# Designing a minibinder for a metallo-beta-lactamase domain-containing protein

The target is a metallo-beta-lactamase domain-containing protein from Bacillota, possibly just one domain of it.

Target sequence: MIVRFIQHSGVLIEFEDKTLLFDYWKGKLTIPLEKPLYIFISHRHSDHYTKEVLDFDGIVIADQGVNLPLDPMHHPVVPGDTIQIDDVLISVFGSTDEGVSFLVETNQRKIFHAGDLNLWHWKDESTMDEIEEARIRFENELRLIPDSPLDLAMFPVDPRLGGDFDEGARIFTLKTKPAYFLPLHFSGNAQKVQTFADWIASTATILLRSDQGVTTFEIK

Starting binder: MLPNPDNRITYIMVDPSYPALKARAERLVRRHARFPGVEIELVIQERPARRDPSGTEYVATIIVTR

Co-folded model of the target and the binder:
């Protein structure tokens, strides 16, 4: 499969027979017209969704809060839902912010896109009670996600959190043991993602360096 | 739009509230019933809740065939 990092949390994944598009809102995008397209929208925020994707003639799976127009190709979802469309199995989980996260199983691959699921503890700005509440909320969502190994985890690594900004990503990596990890949501702080890269180098997980300006990854 | 791969879609919904689950499942059925040539199967079952073994949850399975 080919993984293309677009921008922020936007990712295109190409298989020989289909294309997956996650959380596209802007950036250069080339969609193969001869393949079925599956569009995933974790939530309605303008940095994860643009109405333009509804004109791409794809199958749309989106958090119910996106308020998709009535269409046979549109599938609003909530946490706990599972959808099977031909050889594409979609399991929907929650978030610690807004919306949903997606586990997609197709072509013998297990692919997870977190949307905004993360440990948003803001340790430098929060009380101990607020940090503990954030931890409890994150652990409650993670408990529902299977422990089975992933092929690809697409998950936030956001240095704006300050101290221990990658704690959510570390916990998720240890839980799901992905073969590959693609960092999302690092904004203009891409250089600080190196802290997470140094930690993950001690694991069996391979980091896809979207933080260093690499946009295309071939995974065999 | 390519006319293929939506020949069969399976939805699985889970809720601890039977009335809430039924209402959501029936809305999904009505949404698909607006389109011609669609066959829809709906089955609602109960099971022990995955988070609370002493509790109950309901599972709606909806199969849409074109």
């Amino acid at each position: 499969m080919i993984v293309r990092f677009i921008q922020h949390s936007g990712v295109l994944i190409e298989f020989e027979d289909k294309t997956l598009l996650f959380d596209y809102w802007k950036g250069k995008l080339t969609i193969p017209l001869e393949k079925p397209l599956y569009i995933f929208i974790s939530h309605r925020h303008s940095d994860h969704y643009t109405k333009e994707v509804l004109d791409f003639d794809g199958i749309v799976i989106a958090d119910q809060g996106v308020n998709l127009p009535l269409d046979p190709m549109h599938h609003p979802v909530v946490p706990g839902d599972t959808i099977q469309i031909d050889d594409v199995l979609i399991s929907v989980f929650g978030s610690t912010d807004e919306g949903v996260s997606f586990l997609v199983e197709t072509n013998q691959r297990k692919i997870f896109h977190a949307g905004d699921l993360n440990l948003w503890h803001w340790k430098d700005e929060s009380t101990m009670d607020e940090i503990e509440e954030a931890r409890i909320r994150f652990e409650n969502e993670l408990r529902l996600i299977p422990d089975s190994p992933l092929d690809l985890a697409m998950f936030p690594v956001d240095p704006r959190l300050g101290g221990d900004f990658d704690e959510g990503a570390r916990i998720f990596t240890l839980k799901t043991k992905p073969a590959y990890f693609l960092p999302l949501h690092f904004s203009g702080n891409a250089q600080k993602v190196q802290t997470f890269a140094d930690w993950i180098a001690s694991t069996a997980t391979i980091l896809l360096r979207s933080d260093q300006g690499v946009t295309t990854f071939e995974i065999k | 739009m390519l006319p293929n791969p939506d020949n069969r879609i399976t939805y699985i919904m889970v809720d601890p509230s039977y009335p809430a689950l039924k209402a959501r499942a029936e809305r999904l059925v009505r949404r698909h019933a607006r389109f011609p040539g669609v066959e829809i199967e709906l089955v609602i079952q109960e099971r022990p809740a995955r988070r609370d073994p002493s509790g109950t949850e309901y599972v709606a399975t909806i199969i849409v065939t074109r």

Every structure here is computed, and every verdict on binding is inferred from those structures rather than measured.

## The binder's loops and first strand

Is predicted binding better after P5H, in the binder's opening loop, or not? Not better; it is about the same. Pro5 rests against the target's Asp86, whereas His5 finds no lasting partner, so this contact seems dispensable. The starting design remains the current lead.

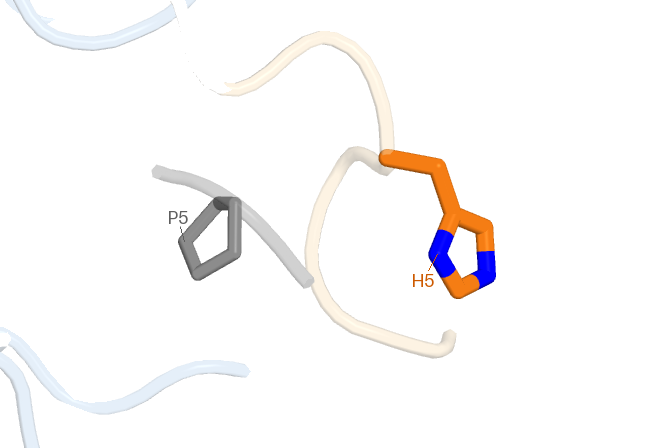
P5H, with the old binder laid onto the new pose and no target residue near enough to draw; close-ups show old side chains in gray, new ones in orange and target residues in blue. Throughout, dashed lines are the polar contacts of just the one model drawn; some don't hold up in repeat predictions, and the text doesn't count them.

Is a variant with F35W, E39R and I63T predicted to bind worse than the current lead? No, they are comparable, and the lead stays. Like Phe35, the larger Trp35 lies against the target's Asp71 and Pro72. Strand positions 39 and 63 make no steady target contact before or after. The binder's Arg66 loses its hydrogen bond to the Pro72 backbone, at no evident net cost.

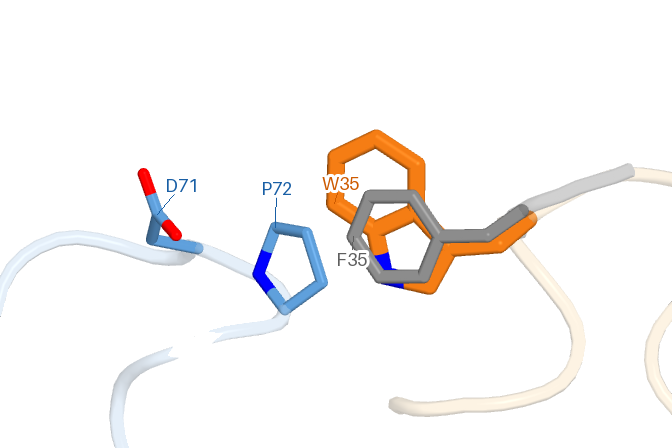
F35W beside the target's Asp71 and Pro72.

What effect does V14P, in the binder's first strand, have on predicted binding? A favourable one, and this variant becomes the current lead. Val14 only grazes the target's Gly80, while Pro14 settles against it. Glycine has no side chain, so a compact ring can approach its backbone closely. Proline may also help by restricting the shape of the binder's own backbone.

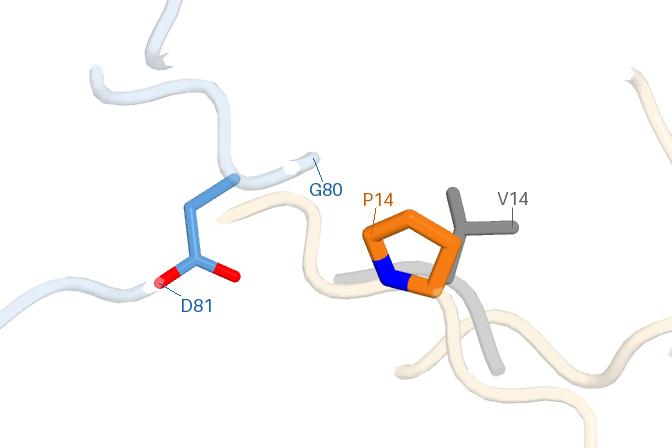
V14P beside the target's Gly80 and Asp81.

Does P14I improve predicted binding, or not? It does not; the variant is far worse, and Pro14 stays. The fit against the target's Gly80 gives way to a complex that cannot be modelled with confidence. Isoleucine is hydrophobic too, but longer than valine or proline, so shape probably matters more here than greasiness.

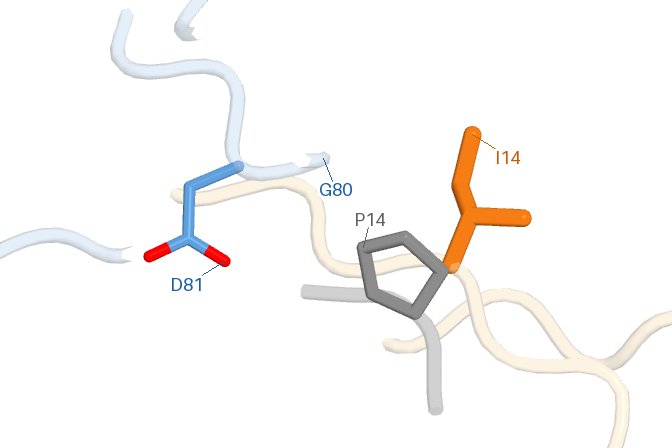
P14I near the target's Gly80 and Asp81.

## The first helix and its neighbours

Is the R34W variant expected to be a worse binder than the current lead? No, the two are similar, and Arg34 stays. This helix residue leans on the target's Leu70, but Trp34 makes no lasting contact. The binder's Pro3 and Pro5 also leave the target's Pro36 and Ile59. These contacts appear to contribute little.

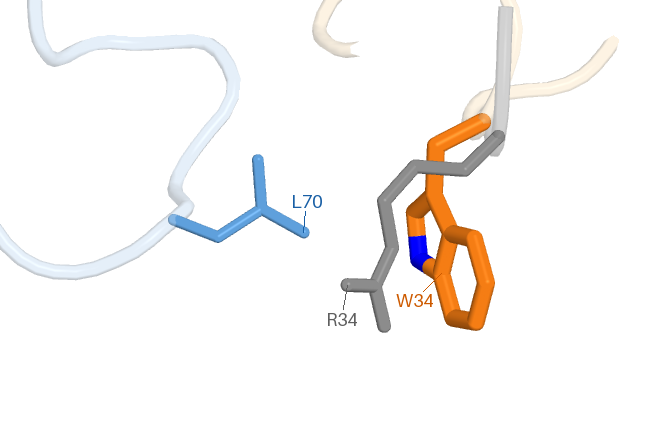
R34W near the target's Leu70.

How does I9T, in the first strand, affect modelled binding? The effect is neutral, and the lead is unchanged. Ile9 nestles against the target's His75 and Ile85, whereas the smaller, more polar Thr9 only brushes them, along with Ile83 and Gln84. The binder's Pro5 leaves Ile59, but its Tyr11 now lies against His75, which may compensate.

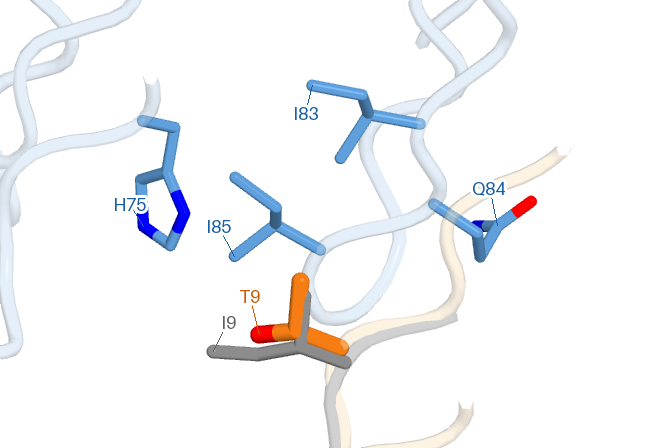
I9T among the target's His75, Ile83, Gln84 and Ile85.

Is predicted binding better after P14A, R24Q and F35I together? No, it is far worse, and none is kept. In the lead, Pro14 meets the target's Gly80, Arg24 lies on Val78 and forms a salt bridge with Asp81, and Phe35 covers Asp71 and Pro72. The variant has no reliable pose. It gives up a rigid ring, a positive charge and an aromatic face at once, so the blame cannot be apportioned.

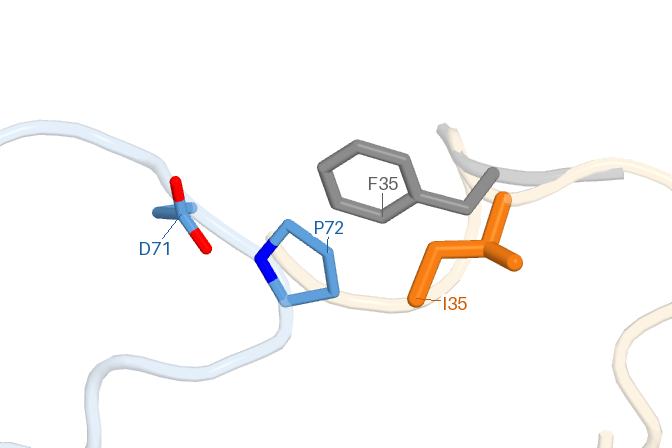
F35I near the target's Asp71 and Pro72, with the variant laid onto the earlier design's pose.

Does a variant with M1Q, L2A and R31E bind worse in the prediction? No, it is about level with the current lead, which stays. Positions 1 and 2 have no steady partner either way. In the helix, Glu31 keeps Arg31's contact with the target's Leu70 but loses its hydrogen bond to the Pro69 backbone, and the binder's Pro5 leaves Ile59. Since the charge can be reversed, position 31 does not seem to need a positive one.

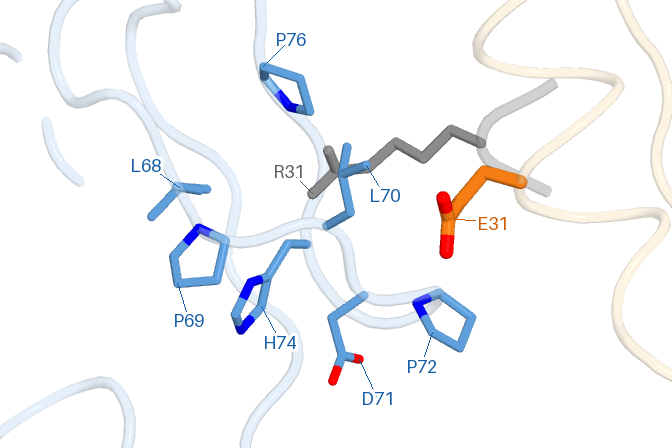
R31E beside the target's Pro69, Leu70 and neighbouring residues.

What do M1R, L28R and F35W together do to predicted binding? They improve it, and all pass into the current lead. Met1 and Leu28 have no steady target contacts. Arg1, by contrast, forms a salt bridge with the target's Asp57 and touches Met73, while Arg28 lies against Pro76 and hydrogen-bonds to its backbone. Trp35 keeps Pro72 but not Asp71, and the binder's Pro5–Ile59 contact and Arg31's bond to Pro69 disappear.

The long, hydrogen-donating arginines are plausible sources of the gain, especially as F35W appeared earlier in a neutral variant, but no replacement is tested alone.

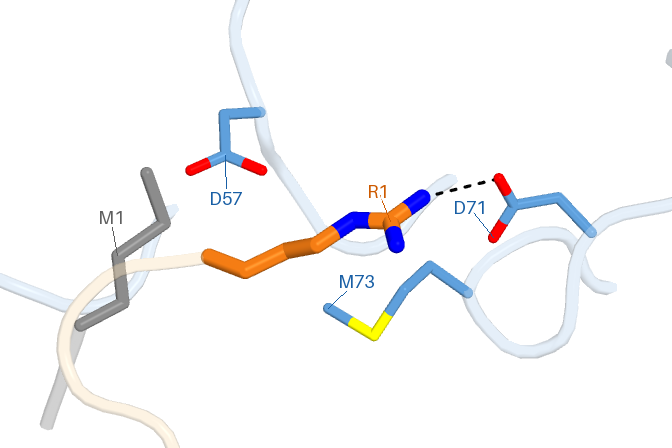
M1R with the target's Asp57, Asp71 and Met73, the old binder laid onto the new pose.

Is modelled binding better after I9S, T10V and R31Y, or not? It is far worse, and the lead stands. Ser9 only skims the target's Ile85, where Ile9 sits snugly. Val10 preserves Thr10's backbone hydrogen bond with Gln84, and Tyr31 touches Leu70 and Pro76 as Arg31 does. Elsewhere, the binder's Trp35 gains contact with Asp71, while its Arg51 loses a salt bridge with Glu141. That loss and the looser fit at position 9 may contribute, but the contacts do not single out a cause.

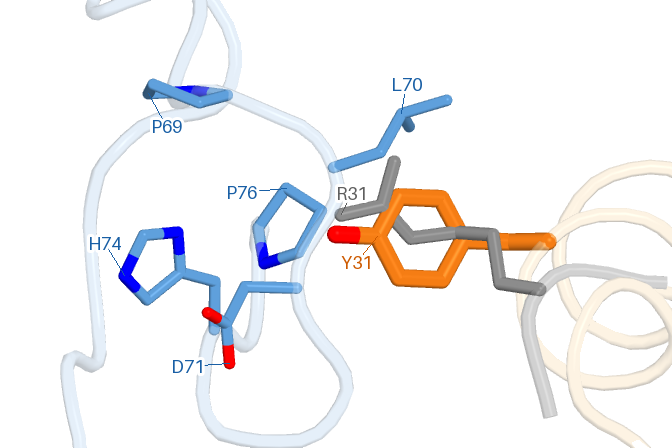
R31Y beside the target's Leu70, Pro76 and neighbouring residues.

Is the R31V variant predicted to be worse at binding than the current lead? No, it is far better, and it takes over as the lead. Arg31 lies on the target's Leu70 and Pro76, whereas Val31 fits against Leu70, Asp71 and Pro72. The binder's Arg28 trades its hydrogen bond to the Pro76 backbone for bonds to the backbones of Asp71 and His74. Its Arg8 also gains a backbone hydrogen bond with Asp86, extending the pairing of the first strand.

A short hydrophobic side chain probably lets the helix seat against this target loop in a way that the longer arginine, glutamate and tyrosine do not.

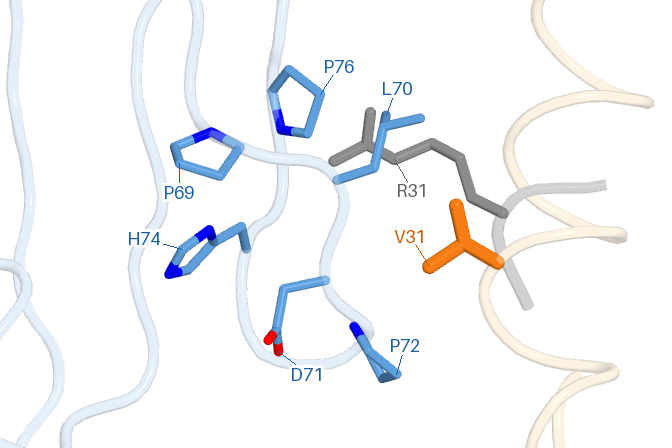
R31V beside the target's Leu70, Asp71, Pro72 and neighbouring residues.

## The opening loop, strands and helix

What effect does N7G have on predicted binding? Essentially none, so Asn7 stays. In this loop just before the binder's first strand, asparagine and glycine alike only graze the target's Asp86, leaving little to lose with the side chain.

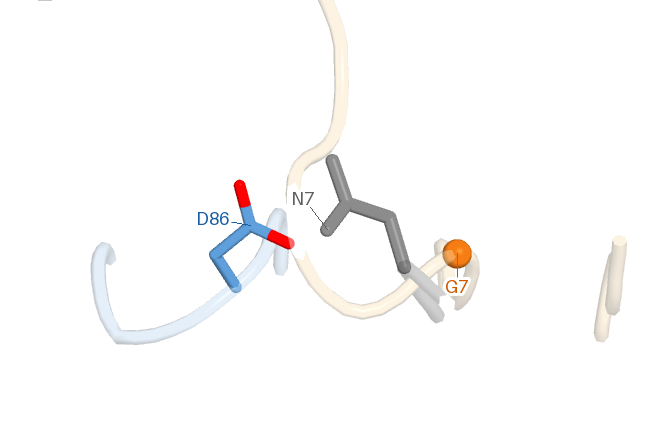
N7G near the target's Asp86.

Do R1M, N7H and I9V make for better predicted binding? Not better; it is much the same, and the lead stays. Met1 still touches the target's Asp57 but lacks Arg1's hydrogen bond to the Phe56 backbone. His7 goes well beyond Asn7's glancing contact, meeting Ile59, Ile85 and Asp86 and hydrogen-bonding to the last. Val9 keeps Ile9's contact with Ile85. The binder's Arg8 and Arg24 add hydrogen bonds to Asp86 and the Pro76 backbone, respectively. Gains and losses may cancel, and extra contacts need not mean a better design.

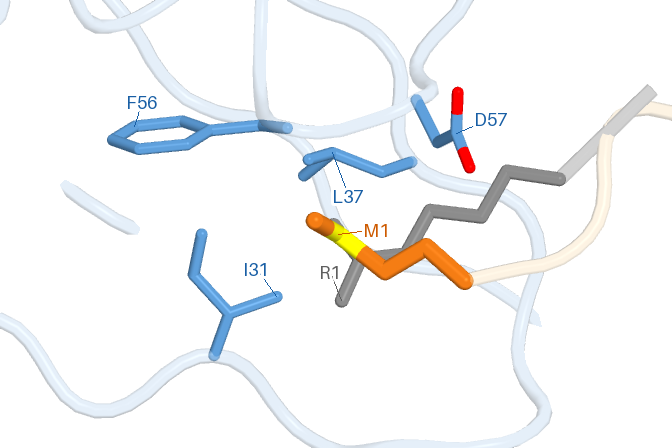
R1M near the target's Phe56 and Asp57, with the old binder laid onto the new pose.

Is the T56I variant expected to bind worse than the current lead? No, they are comparable, and Thr56 stays. Neither side chain at this position in the binder's third strand steadily touches the target, so the added hydrophobicity has no partner there.

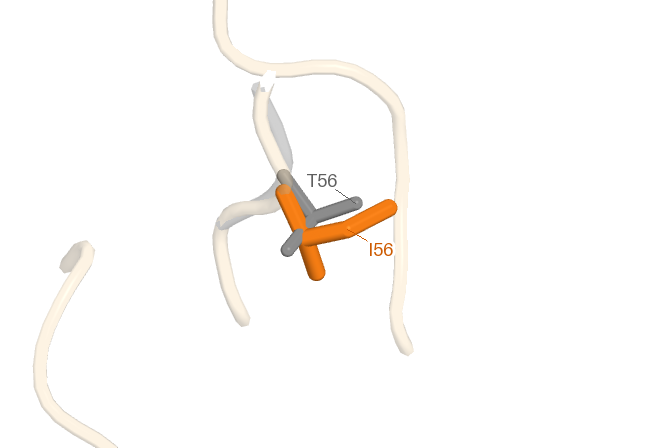
T56I, with no target residue near enough to draw.

How does R24L, in the first helix, affect modelled binding? Very unfavourably, so Arg24 stays. The arginine forms a salt bridge with the target's Asp81, which leucine cannot do, and without it no convincing pose emerges. This single replacement suggests that the charge pair anchors the helix. The earlier variant containing R24Q fits that reading too.

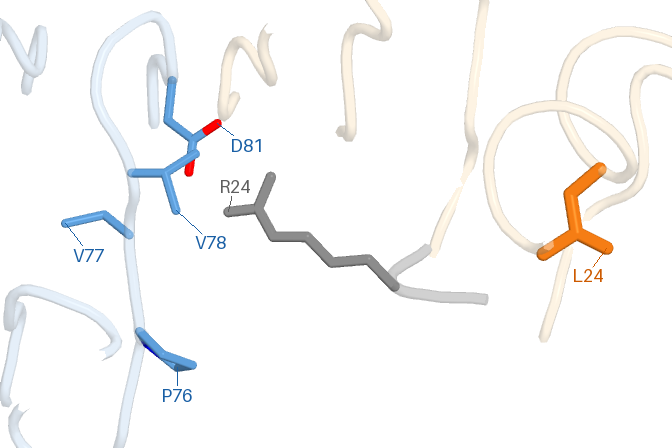
R24L near the target's Pro76, Val77, Val78 and Asp81, with the variant laid onto the earlier design's pose.

Is predicted binding better after E39R alone, or not? Not better; it is effectively unchanged, as is the lead. Neither glutamate nor arginine at this position in the binder's second strand has a steady target partner. An added positive charge seems to do little without an acceptor in reach.

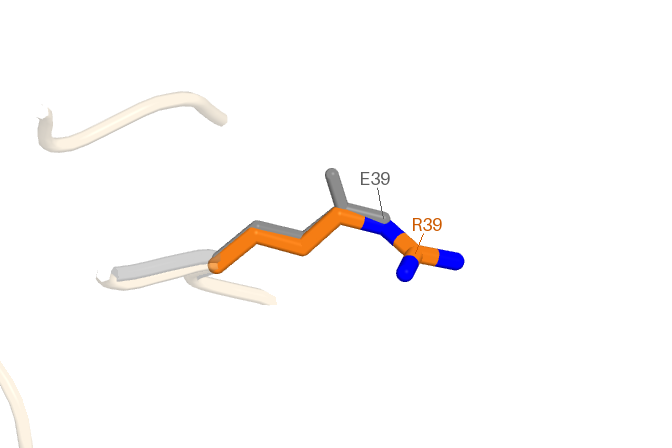
E39R, with no target residue near enough to draw.

## The loop around binder position 51 and other contacts

Is a variant with P14R, R28K and R51F predicted to bind worse than the current lead? Yes, far worse, and it is set aside. Arg14 only brushes the target's Gly80, against which Pro14 fits closely. Lys28 bonds to the Pro76 backbone instead of those of Asp71 and His74, perhaps because it lacks arginine's broad hydrogen-bonding tip. Phe51 keeps Arg51's contact with Leu144 but cannot form its salt bridge with Glu141.

The binder's Arg24 gains contact with Val78, but Arg8 loses its backbone bond with Asp86 and Val31 leaves Leu70. Any of the replacements could be responsible.

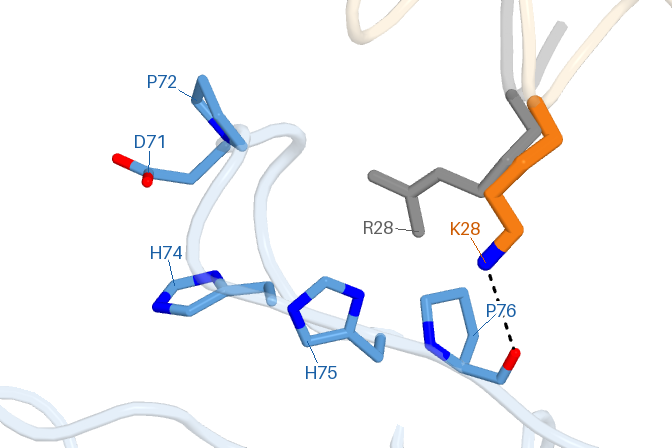
R28K beside the target's Asp71, His74, Pro76 and neighbouring residues.

What effect do P3D, R50H and R51Q have on predicted binding? A strongly unfavourable one, and the lead stays. Asp3 grazes the target's Met73 just as Pro3 does, while His50 loses Arg50's faint contacts with Gly80 and Leu144. Gln51 still lies against Leu144, but the salt bridge with Glu141 is gone. The pose shifts, and the binder's Arg28 loses its bond to the Asp71 backbone. Loss of the Glu141 bridge recurs in much poorer variants, which suggests that it matters, though position 51 is never changed alone.

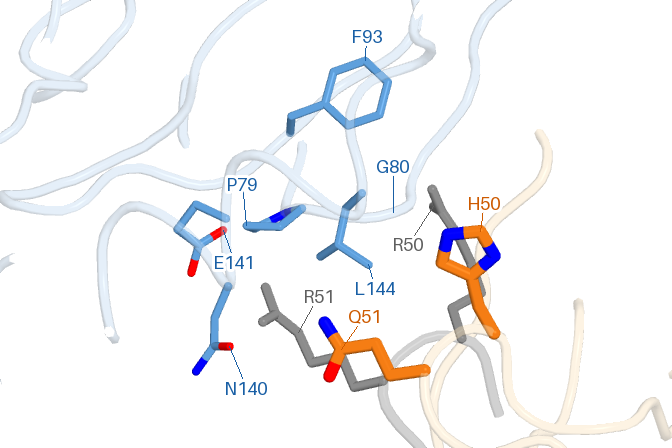
R50H and R51Q near the target's Gly80, Glu141, Leu144 and neighbouring residues.

## What the target wants from a binder

The best design carries M1R, V14P, L28R, R31V and F35W. It is predicted to bind far better than the starting design, with a confidently modelled interface.

Final binder: RLPNPDNRITYIMPDPSYPALKARAERRVRVHARWPGVEIELVIQERPARRDPSGTEYVATIIVTR

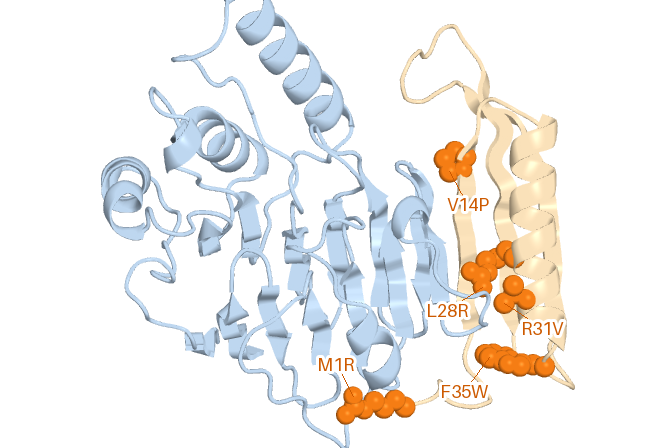
The final complex, with the target in pale blue, the binder in pale orange and the side chains that differ from the start as orange spheres.

The predictions favour a binder strand paired with the target's edge, with Arg8, Thr10 and Ile12 making backbone hydrogen bonds to the target's Asp86, Gln84 and Thr82. Alongside them, the binder's Ile9 meets Ile85, although smaller residues can be tolerated there, and its Tyr11 bonds to His75 and lies on Ile83. Position 14 does best with proline against the target's Gly80.

In the binder's helix, the predictions favour Arg24 opposite the target's Asp81 and a small hydrophobic Val31 against Leu70, Asp71 and Pro72. Less directly, they support Arg28 bonding to that loop's backbone, an aromatic residue at binder position 35 on Pro72, and Arg51 pairing with the target's Glu141.

The clearest things to avoid are isoleucine at binder position 14 and loss of the positive charge at 24. Replacing Arg28 or Arg51 also looks risky, though only combinations test this. Replacements at binder positions 5, 7, 34, 39 and 56 make little predicted difference.